A binder at this site has to cover exposed hydrophobic side chains without leaving the backbone and polar groups between them short of partners. The target was a HIT domain-containing protein from a Gammaproteobacteria bacterium. All structures and outcomes here were computed predictions, judged at the interface, and none was measured.

Target sequence: MEFQLDSRLKDDTFFIGDLPLSKVLLMNIANFPWIILVPRINDVSEIFDLNIEHQQKYFEECNFLLKGMSELYLSNKMNIATLGNIVPQLHTHIIVRFTHDDAWPSPVWSHSENNQYNPEEAKLQIDKIGKLLDHYV

Starting minibinder: MTEKERIVDLAQKALANGDLKGIKKLHVAVSDAIGRGSDTPEYRALLDAVQAYNDVALFSDDPEETERSAAGVRSALAALLQ

Backbone model:
């Protein structure tokens, strides 16, 4: 059975790469370094829909990205959230936060004037995060 | 210690050691200064220079790239202090 990424996730993001369990996507909002992790398992909407081994792997991948993104972008804080009110396919937001960012101290969803990446900006971030993914053990 | 004095101290340590932890402390201090209202081209240039230095520290073995990015931090810092 072929894994299908929800079209709304696909339309709102750029593909970065794969970890052993999950796709890693760049959110097309240039205001924040913001990635989305999606386990490549169909018909999963909640973390508890994953079996225990997949839950453990998913958490390991989230932690790797949290630490790696923090080091890559020199964050003040990291935010992690799994929402799903609009797109029910299980996906987790991992967002680098700065005290100077456009939404601080509020969640990024409170900020409405977002900018999309131009293609060159997107490529730079995709390449940078792609190098991080190459270090997954 | 003033905001600028703390940033100078952190920059000297980050550049002397080249360690990722020191680079992050410097970047956080500059980010905090901007967030508190010191949002000037000089502070933004320093923030960008520290990011570039971090990128080299993470991904490059080339000593000329390291020296060039370190010089970028020093130049941005000097401009901030004028």
């Amino acid at each position: 059975m072929e894994f299908q990424l929800d079209s709304r996730l696909k339309d709102d993001t750029f593909f970065i790469g794969d970890l052993p369990l999950s796709k890693v996507l760049l959110m097309n909002i240039a205001n924040f370094p913001w990635i989305i992790l999606v386990p490549r398992i169909n018909d999963v909407s909640e973390i508890f829909d994953l079996n225990i081994e997949h839950q453990q792997k998913y958490f390991e991948e989230c932690n790797f990205l949290l630490k790696g993104m923090s080091e890559l972008y020199l964050s003040n804080k990291m935010n992690i959230a799994t929402l799903g009110n609009i797109v029910p396919q299980l996906h987790t937001h991992i967002i680098v936060r700065f005290t100077h960012d456009d939404a601080w101290p509020s969640p990024v969803w409170s900020h409405s004037e977002n900018n999309q990446y131009n293609p060159e900006e997107a490529k730079l971030q995709i390449d940078k995060i792609g190098k991080l993914l190459d270090h997954y053990v | 210690m003033t905001e600028k004095e703390r940033i100078v101290d952190l920059a000297q340590k980050a550049l002397a050691n080249g360690d990722l932890k020191g680079i992050k402390k410097l970047h956080v201090a500059v980010s905090d200064a901007i967030g508190r209202g010191s949002d000037t081209p000089e502070y933004r240039a320093l923030l960008d220079a520290v990011q570039a230095y971090n990128d080299v520290a993470l991904f490059s073995d080339d000593p000329e790239e390291t020296e060039r990015s370190a010089a970028g931090v020093r130049s941005a810092l000097a401009a901030l202090l004028q």

The binder used helix 2 (including positions 20 to 35) and helix 3 (44 to 59); residues numbered 70 or higher below belong to the target. Each mutant was compared with the parent sequence, meaning the best design so far.

The first mutant was Val28Thr/Ser31Arg/Gln51Ser/Phe59Trp. Val28 had grazed target Ser75 and Asn76, Ser31 had hydrogen-bonded to Asn76 and Thr99, Gln51 had bonded to the Leu72 backbone, and Phe59 had rested on Leu72 and Lys131. The modelled interface deteriorated sharply. Thr28 bonded to Asn76 and Trp59 shifted toward Leu132 and His135, but Arg31 merely lay against Phe98 and Ser51 lost contact. The missing hydrogen bonds probably outweighed the gains.

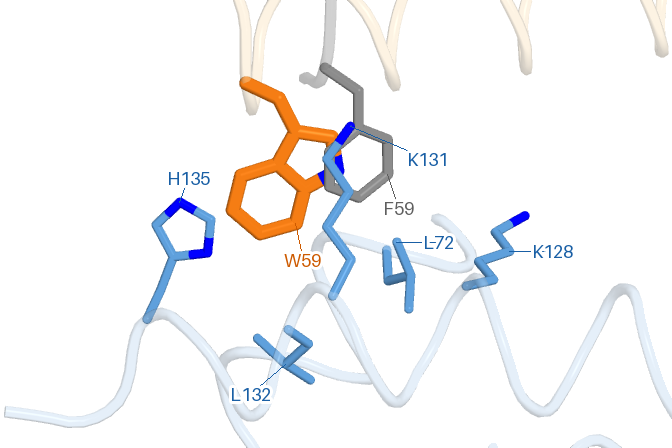
Phe59Trp near target Leu72, Lys131, Leu132 and His135, with the old side chain gray, the new one orange and target residues blue. Each close-up shows one of several predicted models, with close polar atoms joined by dashes; only those that persist from model to model count as bonds in the text.

His27Val/Asp32Asn/Gly35Leu/Leu58Arg came next. His27 had bonded to the target's Leu74 backbone while touching Leu74 and Phe98, Asp32 had bonded to Asn76 and Thr99, Gly35 had skimmed Thr99 and His100, and Leu58 had covered Leu72. This mutant came out far behind in the prediction. No reliable placement emerged, so the cause could not be traced.

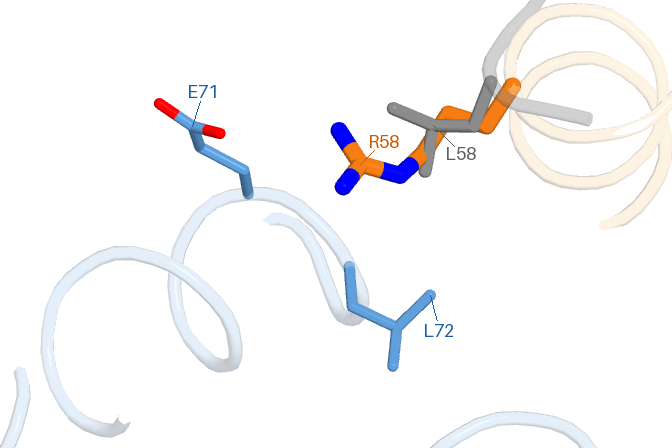
Leu58Arg beside target Glu71 and Leu72.

Asp32Asn/Arg44Glu/Asn54His/Asp55Arg altered Asp32 again, along with Arg44's hydrogen bond to target His100, Asn54's bond to the Glu71 backbone and Asp55's salt bridge to Lys128. The modelled interface deteriorated severely. The binding mode was uncertain, though arginine facing lysine was one plausible liability.

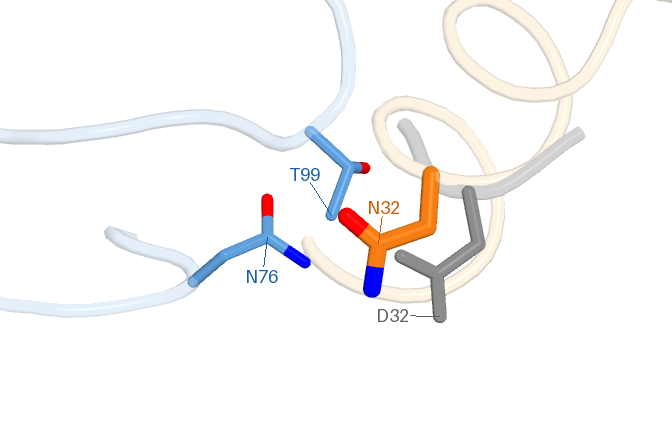
Asp32Asn, overlaid on the parent's pose, with target Asn76 and Thr99.

Leu20Val shortened a helix 2 residue that had no consistent contact with the target. The modelled interface improved, and this became the parent sequence. Val20 settled against target Glu71 and binder Val28 against Asn76, while Arg44 lost its bond to His100. The compact side chain may have let the helix sit more snugly.

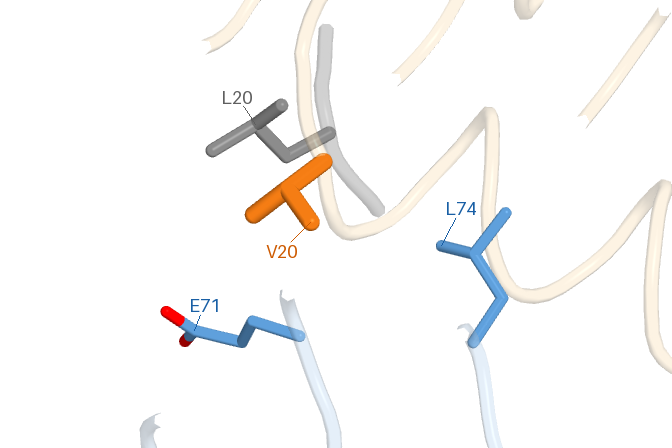
Leu20Val near target Glu71 and Leu74.

Ser31Asn enlarged the residue bonded to target Asn76 and Thr99. It finished far behind in the prediction. Asn31 reached Phe98 and His100 and kept a backbone bond to Thr99, but serine's side-chain bonds vanished, as did Asp32's backbone bond to Thr99. A small hydroxyl apparently fitted this polar cluster better.

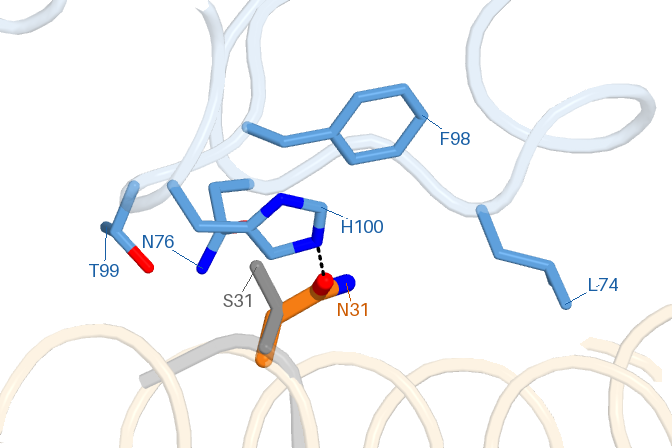
Ser31Asn among target Asn76, Phe98, Thr99 and His100.

With Gln51Tyr, a ring replaced the amide bonded to the target's Leu72 backbone. The modelled interface deteriorated. Tyr51 leaned on Tyr73 and bonded to Lys128, which seemingly did not repay the lost backbone bond.

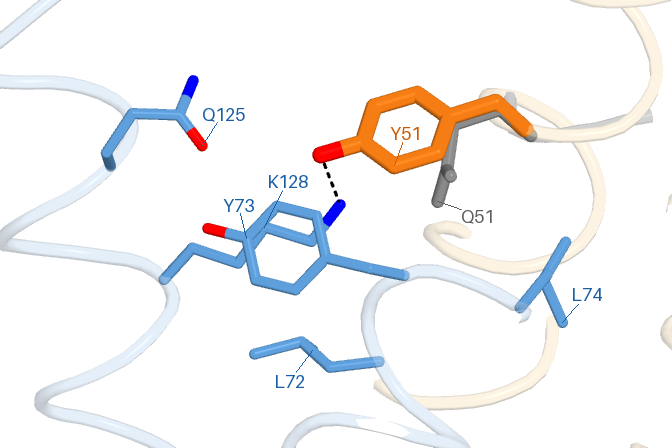
Gln51Tyr with target Leu72, Tyr73 and Lys128.

Lys24Glu reversed the charge of a residue that had bonded to target Ser70 and lain across Leu74. The prediction put it far behind. Glu24 hardly reached either, and Val20 left Glu71. Glutamate probably lacked both lysine's reach and its hydrogen-bond donor, and the nearby Glu71 may have repelled it.

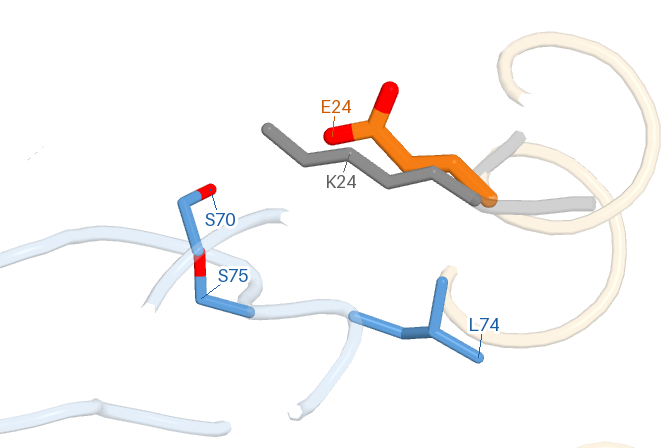
Lys24Glu near target Ser70, Leu74 and Ser75.

In Val20Leu/His27Tyr/Val28Gln/Val50Thr, the outgoing residues had touched target Glu71 (Val20), Leu74 and Phe98 (His27), Asn76 (Val28) and, faintly, Leu74 (Val50). A large deterioration of the modelled interface followed. Gln28 found the Ser75 backbone, but Leu20 lost Glu71, Tyr27 made no bond to the Leu74 backbone, and binder Ile23 slipped off Leu74. Any of these losses could have contributed.

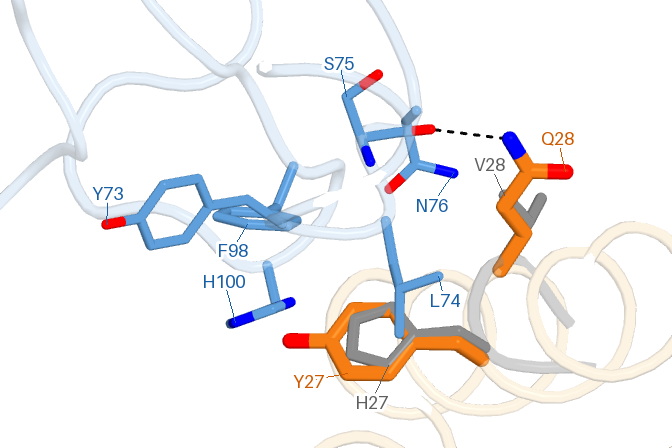
His27Tyr and Val28Gln around target Leu74, Ser75, Asn76 and Phe98.

His27Val/Val28Tyr/Ser31Gln/Asn54Tyr changed the residues meeting the target's Leu74 backbone, Asn76, Thr99 and the Glu71 backbone. It came out well behind its parent in the prediction. Gln31 took over the Leu74 backbone bond and Tyr54 bonded to Glu71, but position 31 gave up Asn76 and Thr99, and binder Lys24 swapped Ser70 for Glu71. The rearranged network appeared to be a poor substitute.

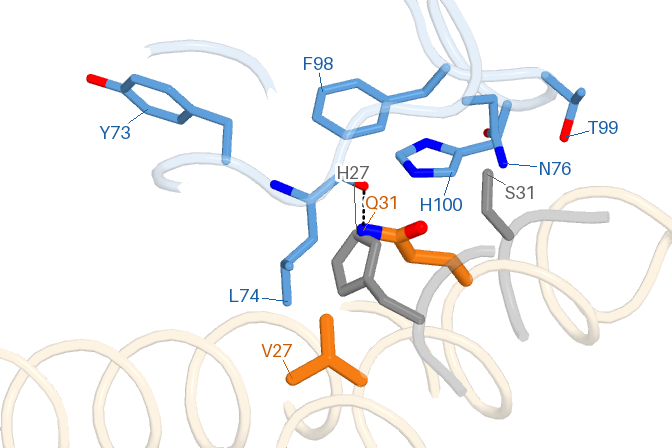
Ser31Gln and His27Val near target Leu74, Asn76, Phe98 and Thr99.

Arg44Met/Val50Ala/Asp55Glu/Phe59Glu involved marginal contacts with target His100 and Leu74, the Lys128 salt bridge, and the ring on Leu72 and Lys131. The modelled interface deteriorated markedly. Glu55 preserved the salt bridge, but Glu59 only brushed Lys131, and Val20 and Ile23 lost their contacts. Uncovering Leu72 was a likely cost.

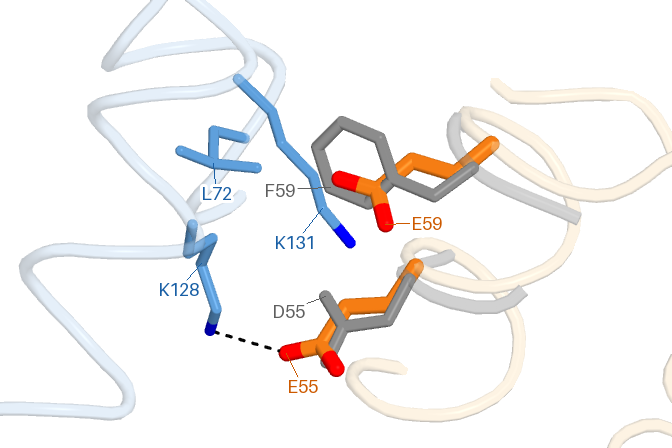
Phe59Glu and Asp55Glu facing target Leu72, Lys128 and Lys131.

Val28Gln was then tried alone, replacing the valine against target Asn76. The prediction was essentially level, and the parent stayed. Gln28 kept that contact and bonded to the Ser75 backbone, while binder Ser31 gained a bond to the His100 backbone. The cost of desolvating the amide may have cancelled the benefit.

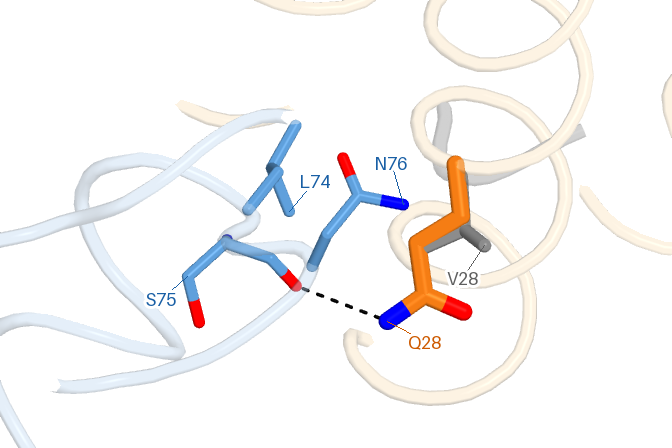
Val28Gln beside target Ser75 and Asn76.

Asn54Ala removed an amide that had bonded to the target's Glu71 backbone and touched Leu74. This mutant fell behind in the prediction. Ala54 still touched Leu74, but the bond was gone, and binder Leu58 and Phe59 lost Leu72 and Lys131 respectively. Asparagine probably held this end of helix 3 in place.

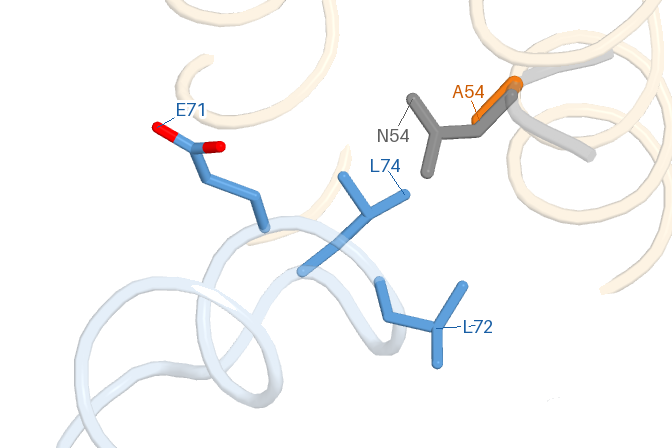
Asn54Ala with target Glu71, Leu72 and Leu74.

Ile23Leu/Ser31Asn/Leu47Pro/Leu58Met changed residues contacting, in order, target Leu74, Asn76 and Thr99, His100, and Leu72. The modelled interface deteriorated. Leu23 and Met58 kept their partners, and Pro47 lost His100 and may have strained its helix. Asn31 bonded to Asn76 this time, perhaps explaining why the setback was smaller than with Ser31Asn alone.

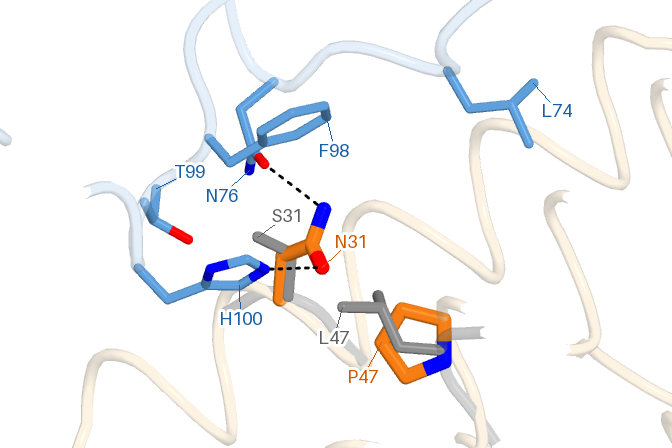
Ser31Asn and Leu47Pro near target Asn76, Thr99 and His100.

Lys21Glu/Val28Gln/Leu47Ile/Tyr53Phe combined two positions lacking steady target contact, 21 and 53, with Val28 on target Asn76 and Leu47 on His100. It came out ahead in the prediction and became the parent sequence. Gln28 again bonded to the Ser75 backbone, Ile47 drew back from His100, and Ser31 both touched His100 and bonded to its backbone. Since Val28Gln alone had been neutral, the other mutations presumably mattered, but the contacts did not reveal which.

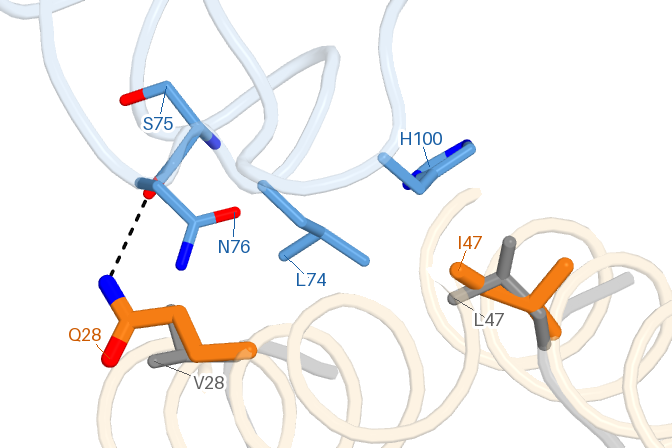
Val28Gln and Leu47Ile with target Ser75, Asn76 and His100.

Gly35Ala added a methyl group where glycine had skimmed target Thr99 and His100. The modelled interface was practically unchanged, so glycine was retained. Ala35 rested on Thr99, apparently too modest a contact to matter.

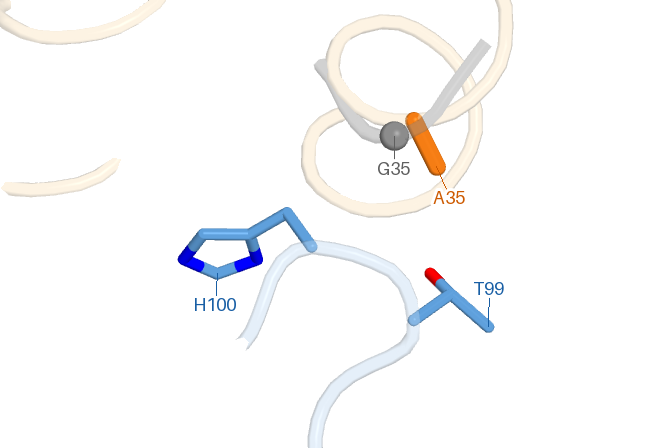
Gly35Ala next to target Thr99 and His100.

His27Tyr by itself replaced the ring that bonded to the target's Leu74 backbone and touched Leu74 and Phe98. The mutant landed far behind in the prediction. Tyr27 kept the packing and even added His100, but lost the hydrogen bond. Histidine's ring nitrogen evidently supplied something that extra aromatic surface could not.

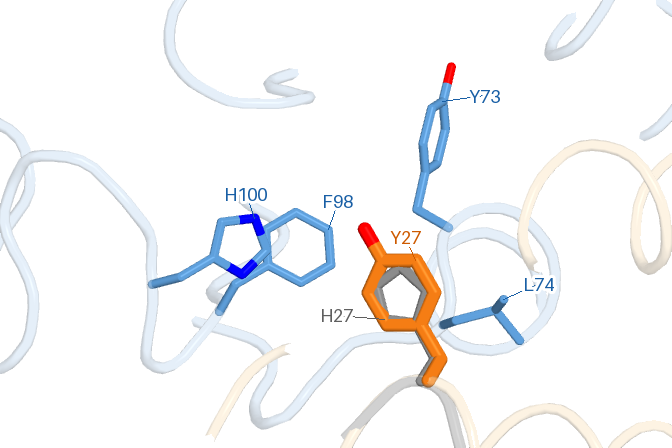
His27Tyr among target Leu74, Phe98 and His100.

Lys24Ile/Gln28His/Val50Tyr/Asn54Ser replaced the hydrogen-bond partners of target Ser70 and of the Ser75 and Glu71 backbones, plus a valine at the edge of Leu74. The modelled interface deteriorated greatly. With no dependable pose, the loss of those polar groups was only a plausible explanation.

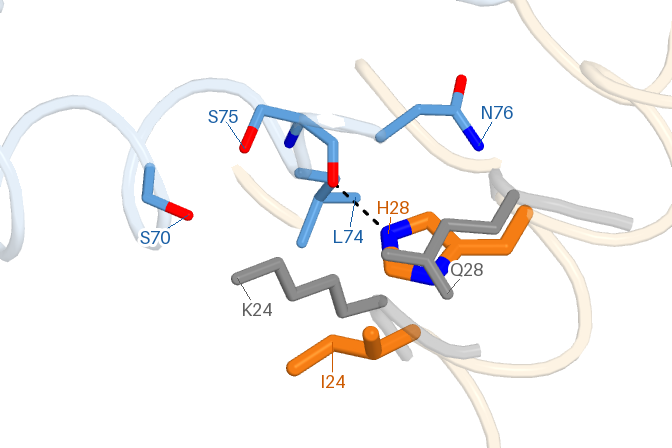
Gln28His and Lys24Ile near target Ser70, Leu74, Ser75 and Asn76.

Lys24Phe/His27Phe/Gln51Leu/Phe59Asp put hydrophobic groups in place of the partners of target Ser70 and of the Leu74 and Leu72 backbones, and an acid in place of the ring on Leu72. It too came out far behind in the prediction. The model could not place it convincingly, perhaps because polar and nonpolar groups were now mismatched.

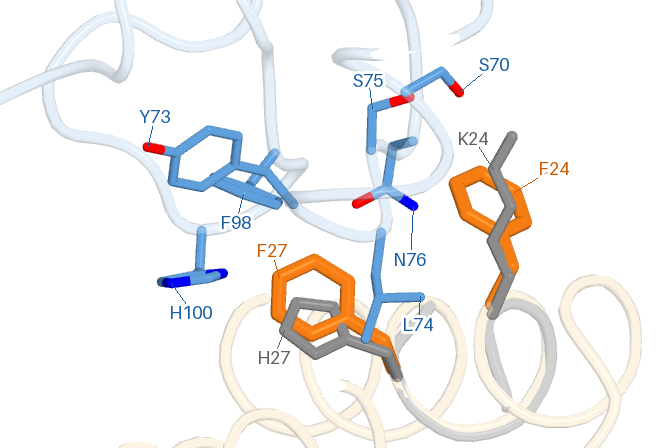
His27Phe and Lys24Phe, overlaid on the parent's pose, with target Ser70, Leu74 and Phe98.

The best design overall carried Leu20Val/Lys21Glu/Val28Gln/Leu47Ile/Tyr53Phe. It came out far ahead of the starting design in the prediction, with a confidently modelled interface.

Final sequence: MTEKERIVDLAQKALANGDVEGIKKLHQAVSDAIGRGSDTPEYRALIDAVQAFNDVALFSDDPEETERSAAGVRSALAALLQ

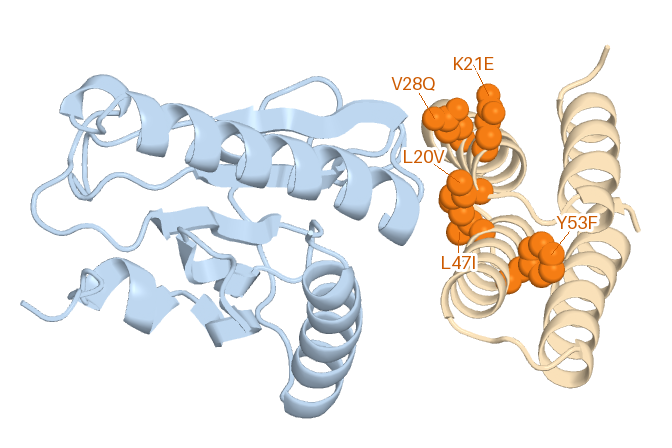
The final complex, with the target pale blue, the binder pale orange and side chains that differ from the start as orange spheres.

For this target, the predictions favored hydrogen bonds to the exposed backbone, surrounded by hydrophobic packing. Single mutants supported histidine at binder position 27 for the Leu74 backbone, glutamine at 51 for Leu72 and asparagine at 54 for Glu71. They also favored a long donor, lysine, at 24 for Ser70, a small serine at 31 between Asn76, Thr99 and His100, and a compact valine at 20. Position 28 accepted valine or glutamine, and 35 glycine or alanine.

The other interface positions were changed only in combination, so the evidence was weaker. The best model kept Asp32 in the polar cluster, an acid at 55 opposite target Lys128, Ile23 on Leu74, and Leu58 and Phe59 over Leu72. The predictions argued against an acid at 24, larger residues at 31, and trading a backbone hydrogen bond for a bigger ring, even one that touched more of the target.